Editing a nanobody against the RNA-binding protein KhpA

The target is KhpA, a small bacterial RNA-binding protein from the Terrabacteria group. The site in question spans a glycine-rich loop, its flanking helices and a neighbouring strand.

Target sequence: MKELIEYLVKELVSQPEAVTVTHEKSHQGDVYEIHVAPPDAGKVIGRGGKVANSLRTLVKAAVSKTHGRASVEIVTD

Starting nanobody sequence: EVQLLESGGGLVQPGGSLRLSCAASGRTLDIYEMGWFRQAPGKGREFVATIKWSDGSTYYGDSVKGRFTISRDNSKNTAYLQMNSLRAEDTAVYYCAATIIARLPGGRKKYTQYWGQGTQVTVSS

Predicted complex (target, then binder):
Amino acid sequence: MKELIEYLVKELVSQPEAVTVTHEKSHQGDVYEIHVAPPDAGKVIGRGGKVANSLRTLVKAAVSKTHGRASVEIVTD
Amino acid sequence: EVQLLESGGGLVQPGGSLRLSCAASGRTLDIYEMGWFRQAPGKGREFVATIKWSDGSTYYGDSVKGRFTISRDNSKNTAYLQMNSLRAEDTAVYYCAATIIARLPGGRKKYTQYWGQGTQVTVSS
């Protein structure tokens, strides 16, 4: 999952070399943090959060087959 | 914790109007944008409208453009959706969404999306 998110995000941004995705597990579920260069935050969020919401939907669908919960966060370094 | 308080839904006849409100509560909010999505029974969640907090620029889904107007009140951390010329196909649960910026150590920014619990809008003759 992490690698898929990383691949998709790299296609959306102007600085793909700055993209990293980290994955943390907790009792609250899986957290995927998407790190991008500051000018690229809007591209990953999309208008009204449409892109970020699509990524969240993809991640939630994948973890629901394994009965997990997941969240997606966007972070600029 | 950020919470979104939604109001303004209800039953209305075709051609009528409703106004939705969404107020964000929380300490020291740095709002990136607020807006609405909607979900009709058996359908996916559809983008409706959004307003950026920095400059007030707005964006609309094609199905509502020209009929819906989104606005904001910065002092109340509140967005408003004025829905005019309502049609049966506008019947849905409307979900407020907000993207909030949290400042992290090292000058980093974290963008988190929050959702309201939804409000029913029904357009019926």

Residues are numbered sequentially along each chain, without an antibody scheme. All structures and outcomes here are computed rather than measured, and real binding may differ.

At the start, the binder's CDR1, CDR2 and framework meet the target from Ile45 to Gly49, while CDR3 runs along the target's Glu73 to Asp77. Each round edits the best design so far and is compared with it.

If the binder carried Thr112Gly, would its predicted binding get stronger? No, it would stay about the same, so the edit is dropped. This CDR3 threonine hydrogen-bonds to the target's Glu73, whereas glycine makes no steady contact. The binder's Glu33 and Lys110 also lose some contacts, yet none of this appears essential.

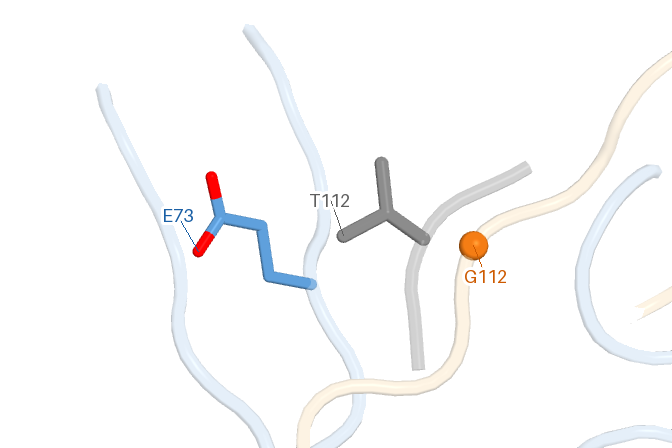
Thr112Gly beside the target's Glu73, with the old side chain gray, the new one orange and target residues blue. In every panel, a dashed line is a polar contact in that particular model; only those that persist from model to model count as bonds in the text.

Would the Tyr32Ser and Tyr59Trp variant be a stronger or a weaker candidate? Weaker, the prediction suggests, and it is set aside. Tyr32 in CDR1 rests on the target's Ile45, and Tyr59 in CDR2 on its Arg47. The variant has no reliable pose. Serine may leave Ile45 uncovered, but either edit could be responsible.

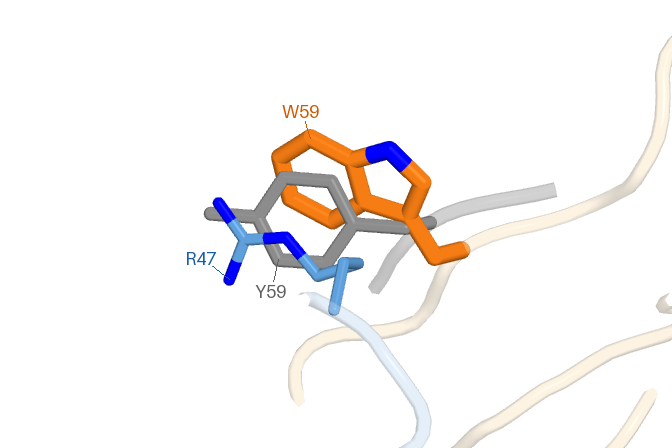
Tyr59Trp near the target's Arg47.

What is the verdict on Glu33Gln with Lys52Tyr? Highly beneficial in the model, and both are carried forward. In CDR1, Glu33 hydrogen-bonds to the backbone of the target's Gly48 and Gly49; glutamine bonds to Gly46 and Gly48 instead. Its amide can donate to backbone carbonyls, which a charged glutamate cannot. In CDR2, Lys52 has no steady partner, while tyrosine grazes the target's Gly46 and Arg47.

The binder's Thr99 also settles on Ile45, and its Lys110 forms a salt bridge with Glu73 as the Thr112 hydrogen bond goes. This round cannot divide the credit between the edits.

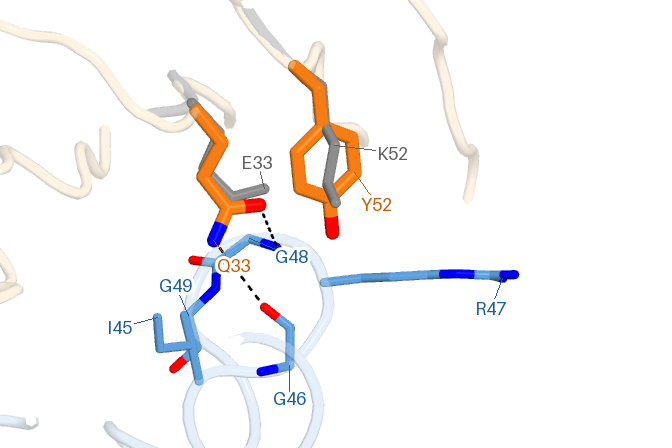
Glu33Gln and Lys52Tyr beside target residues Ile45 to Gly49.

Does the Tyr52Gln and Leu104Met variant enhance predicted binding? No, it reduces it, and neither edit stays. Tyr52's light touch on the target's loop disappears, as does that of Leu104, in CDR3, on the target's Val75. The Thr99 packing and Lys110 salt bridge go too. The more flexible replacements may support the pose less well.

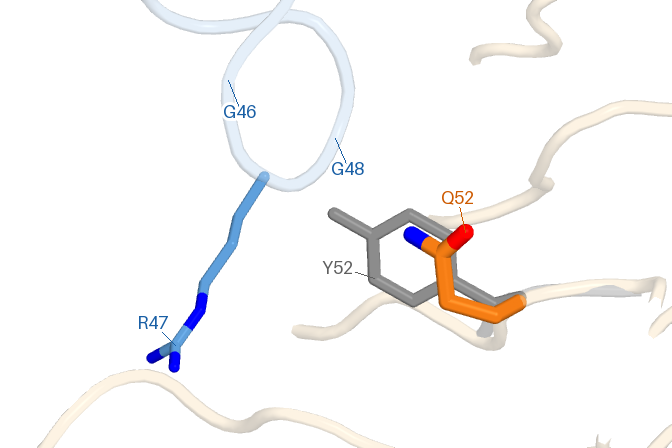
Tyr52Gln near the target's Gly46, Arg47 and Gly48.

With Tyr59Trp and Ala97Lys, would modelled binding get stronger? No, it would weaken instead, so both are dropped. Tryptophan lies against the target's Arg47 as tyrosine does. At the base of CDR3, Ala97 only brushes the target's Gly48, while lysine reaches Gly49 and hydrogen-bonds to its backbone. However, the binder's Phe47 leaves Arg47 and its Thr99 leaves Ile45, suggesting that added bulk disturbs the fit.

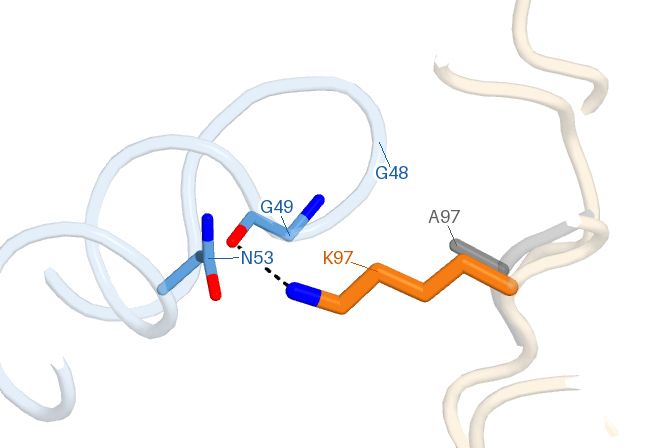
Ala97Lys near the target's Gly48, Gly49 and Asn53.

Would Tyr59Gln with Tyr111Trp make a stronger or a weaker candidate? Neither; it seems equivalent in the prediction and is not kept. Gln59 still meets the target's Arg47. In CDR3, Tyr111 nestles against the target's Ala41, Ile45 and Ile74, pairing backbone to backbone with Ile74. Tryptophan preserves this and adds packing and a hydrogen bond with the target's Thr76. Losses at the binder's Tyr32, Thr50 and Lys110 may offset the gain.

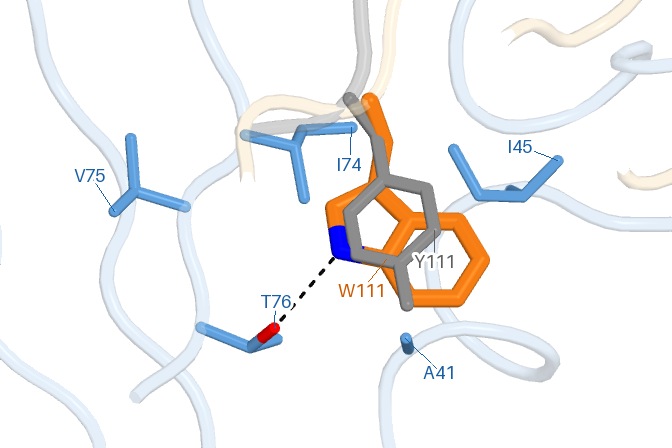
Tyr111Trp among the target's Ala41, Ile45, Ile74, Val75 and Thr76.

And the verdict on Tyr111Ile? Severely detrimental in the model, so tyrosine stays. With its ring gone from the target's Ala41, Ile45 and Ile74, no dependable pose emerges. Isoleucine is hydrophobic too, but is probably too short and branched to span this patch.

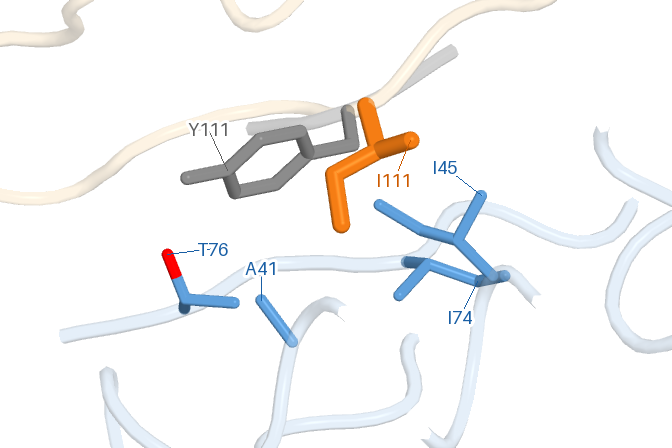
Tyr111Ile near the target's Ala41, Ile45, Ile74 and Thr76.

Does Gln33Asp enhance predicted binding? No, it reduces it sharply and is discarded. Aspartate gives up glutamine's bonds to the target's Gly46 and Gly48 and forms a salt bridge with its Arg56. The binder's Phe37 loses the target's Lys50, and its Phe47 and Thr50 lose Arg47. The short, charged side chain apparently favors a shifted pose at the expense of the loop contacts.

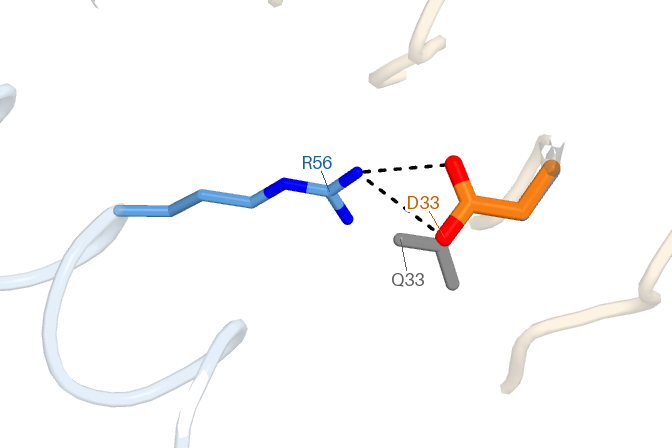
Gln33Asp and the target's Arg56, with the two binders superimposed.

If the binder carried Tyr52Phe, would stronger binding be expected? No, it would stay about the same, and tyrosine remains. Phenylalanine lies against the target's Arg47, which tyrosine only skims. The hydroxyl therefore seems dispensable.

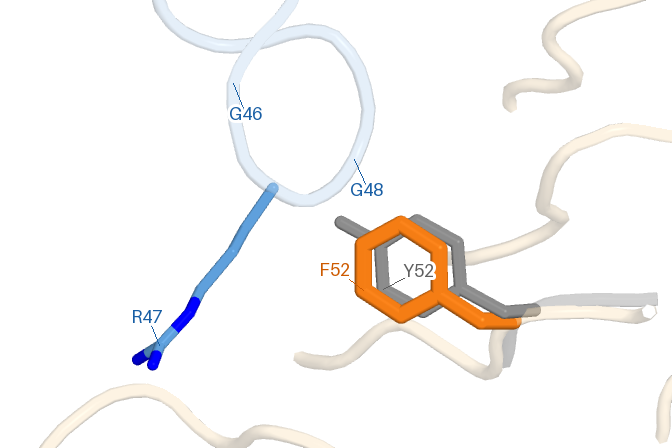
Tyr52Phe beside the target's Gly46, Arg47 and Gly48.

Would Arg108Tyr with Tyr111Arg be a stronger or a weaker candidate? Far weaker, by prediction, so both are rejected. Arg108 in CDR3 lies against the target's Asp77, and Tyr111 covers the hydrophobic patch, but the variant finds no convincing pose. A charge on that patch is a plausible cause, though losing Arg108 may contribute.

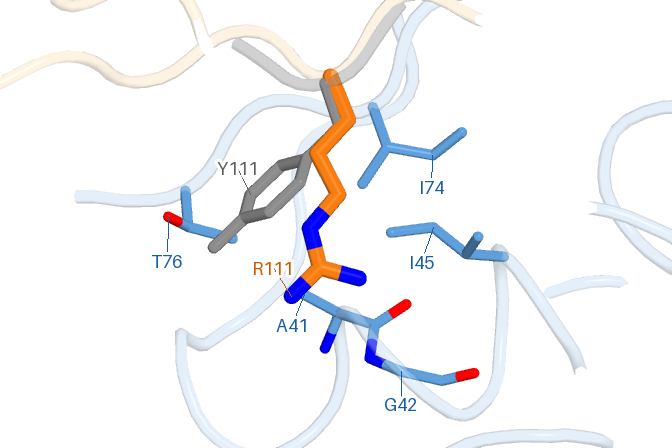
Tyr111Arg, overlaid on the earlier pose, near the target's Ala41, Gly42, Ile45, Ile74 and Thr76.

What is the verdict on Gln33Glu with Gln113Glu? Strongly detrimental in the model, and neither is kept. Gln33 bonds to the target's loop backbone, and Gln113 in CDR3 just reaches its Gly49. With both made acidic, the binder cannot be placed with confidence. Negative charges may be hard to accommodate so near backbone carbonyls.

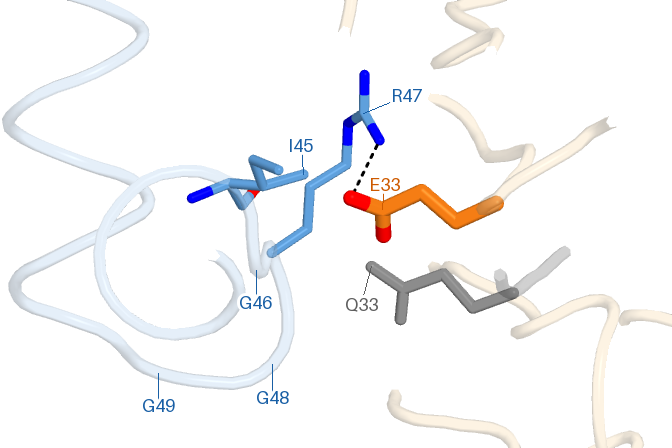
Gln33Glu beside target residues Ile45 to Gly49.

Does the Gln33Glu and Tyr111Phe variant enhance predicted binding? No, it greatly reduces it and is dropped. Phenylalanine retains tyrosine's contacts, while glutamate trades the bond to the target's Gly46 for one to Gly49. The binder's Thr99 packing and Lys110 salt bridge vanish. The contact changes point toward position 33, but the missing hydroxyl could also matter.

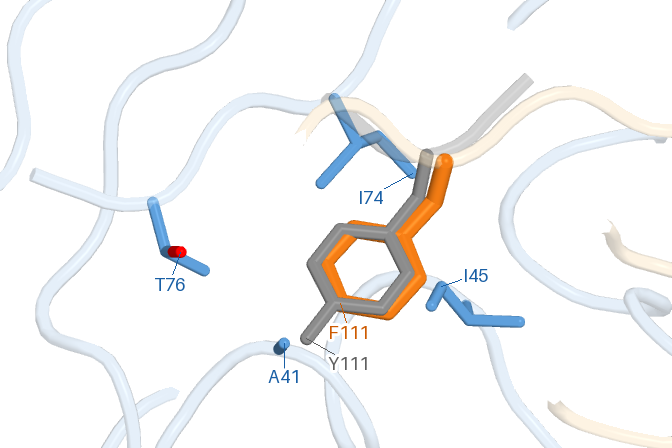
Tyr111Phe against the target's Ala41, Ile45, Ile74 and Thr76.

With Asp55Ser, would computed binding get stronger? No, it would stay about the same, so aspartate remains. Neither side chain at this CDR2 position steadily touches the target, which probably explains the indifference.

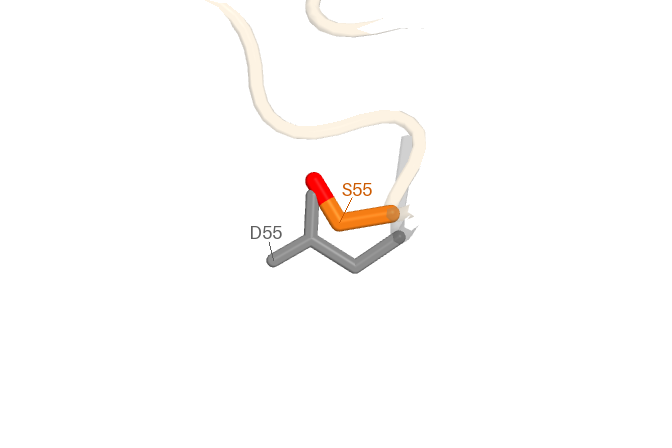
Asp55Ser, with no target residue close enough to draw.

Would Tyr59Pro with Leu104Ile be a stronger or a weaker candidate? Stronger, the model suggests, and both are carried forward. Proline keeps contact with the target's Arg47, although the binder's Thr50 loses it. Isoleucine sits against the target's Val75, which leucine scarcely reaches. Closer hydrophobic packing or a stiffer CDR2 could help, but the edits are not tested separately.

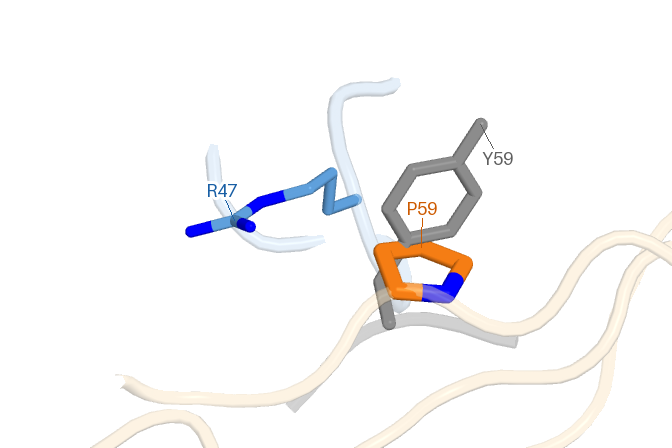
Tyr59Pro beside the target's Arg47.

And the verdict on Gln33Glu alone? Detrimental in the prediction, so glutamine stays. Glutamate again bonds to the target's Gly48 and Gly49 and misses Gly46. The binder's Arg108 gains a salt bridge with the target's own Glu33 but leaves Thr76, while its Gln113 swaps Ala52 for a hydrogen bond to Arg56. This isolated edit supports a preference for the neutral amide, despite the new polar contacts.

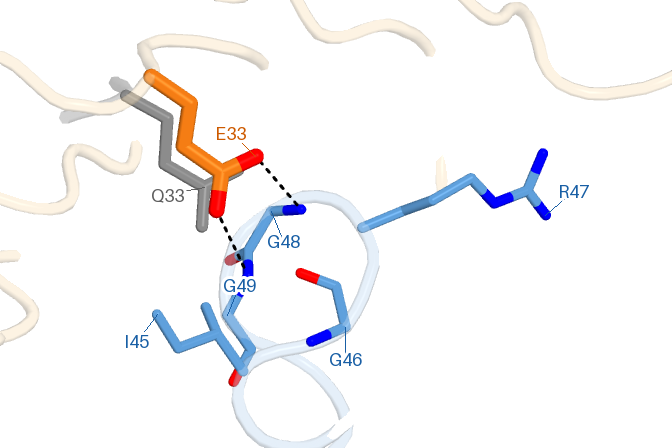
Gln33Glu next to the target's Ile45, Gly46, Arg47, Gly48 and Gly49.

Does Thr99Ile enhance predicted binding? No, binding is essentially unaltered, and threonine is retained. This CDR3 threonine rests on the target's Ile45, whereas isoleucine only grazes Ile45, Gly48 and Gly49. The binder's Arg108 gains a salt bridge with the target's Glu33, and its Gln113 trades Ala52 for a bond to the Gly48 backbone. These changes seem to balance out.

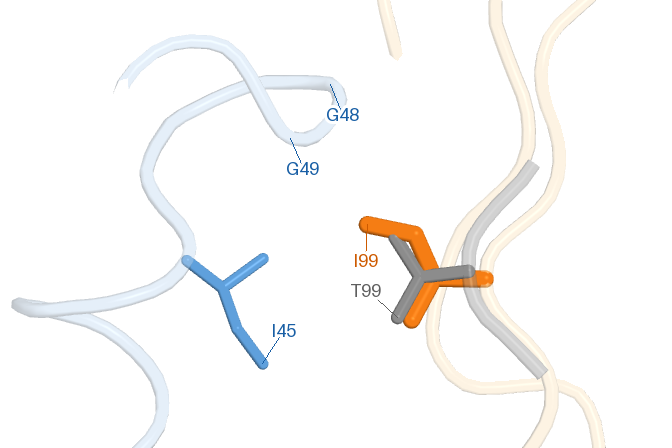
Thr99Ile near the target's Ile45, Gly48 and Gly49.

If the binder carried Thr112Ser, would its predicted binding get stronger? Yes, it would, and the edit is kept. Both side chains make only glancing contact with the target's Glu73, so the contacts do not explain the gain.

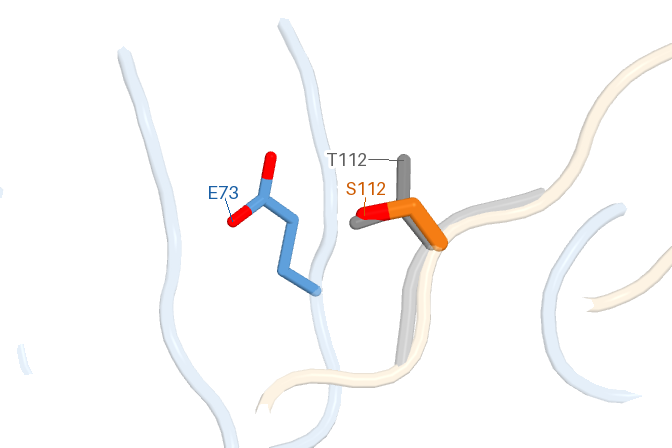
Thr112Ser beside the target's Glu73.

The best design overall combines Glu33Gln, Lys52Tyr, Tyr59Pro, Leu104Ile and Thr112Ser. It is predicted to bind far better than the starting nanobody, with a confidently modelled interface.

Final sequence: EVQLLESGGGLVQPGGSLRLSCAASGRTLDIYQMGWFRQAPGKGREFVATIYWSDGSTPYGDSVKGRFTISRDNSKNTAYLQMNSLRAEDTAVYYCAATIIARIPGGRKKYSQYWGQGTQVTVSS

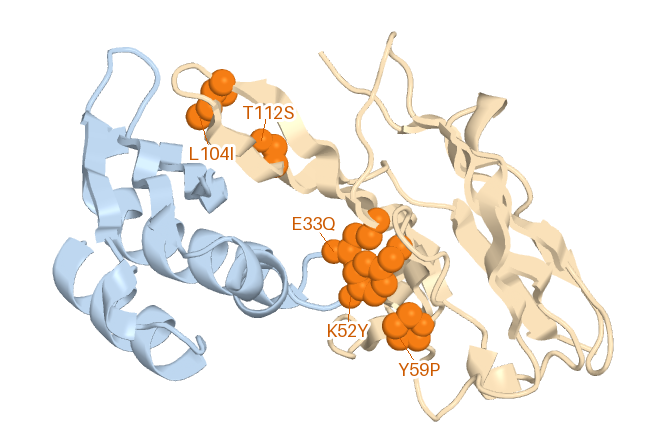
The final complex, with the target pale blue, the binder pale orange and side chains that differ from the start as orange spheres.

For this target, the predictions favor a large aromatic at binder position 111, covering the target's Ala41, Ile45 and Ile74. The CDR3 backbone pairs with the target's Ile74 and Thr76, while the binder's Lys110 meets Glu73 and its Tyr32 and Thr99 lean on Ile45. Against the glycine-rich loop, the predictions favor glutamine at binder position 33, with the binder's Phe37 on Gly48 and Lys50 and its Phe47 on Arg47.

Around that core, the favored choices are serine at 112, either tyrosine or phenylalanine at 52, and proline at 59 together with isoleucine at 104. The predictions argue against acids at 33 and isoleucine at 111, and less certainly against arginine at 111, tryptophan at 59 or lysine at 97, each tried only alongside another edit. A new salt bridge or hydrogen bond is not expected to help if it unseats the existing contacts with the loop and the hydrophobic patch.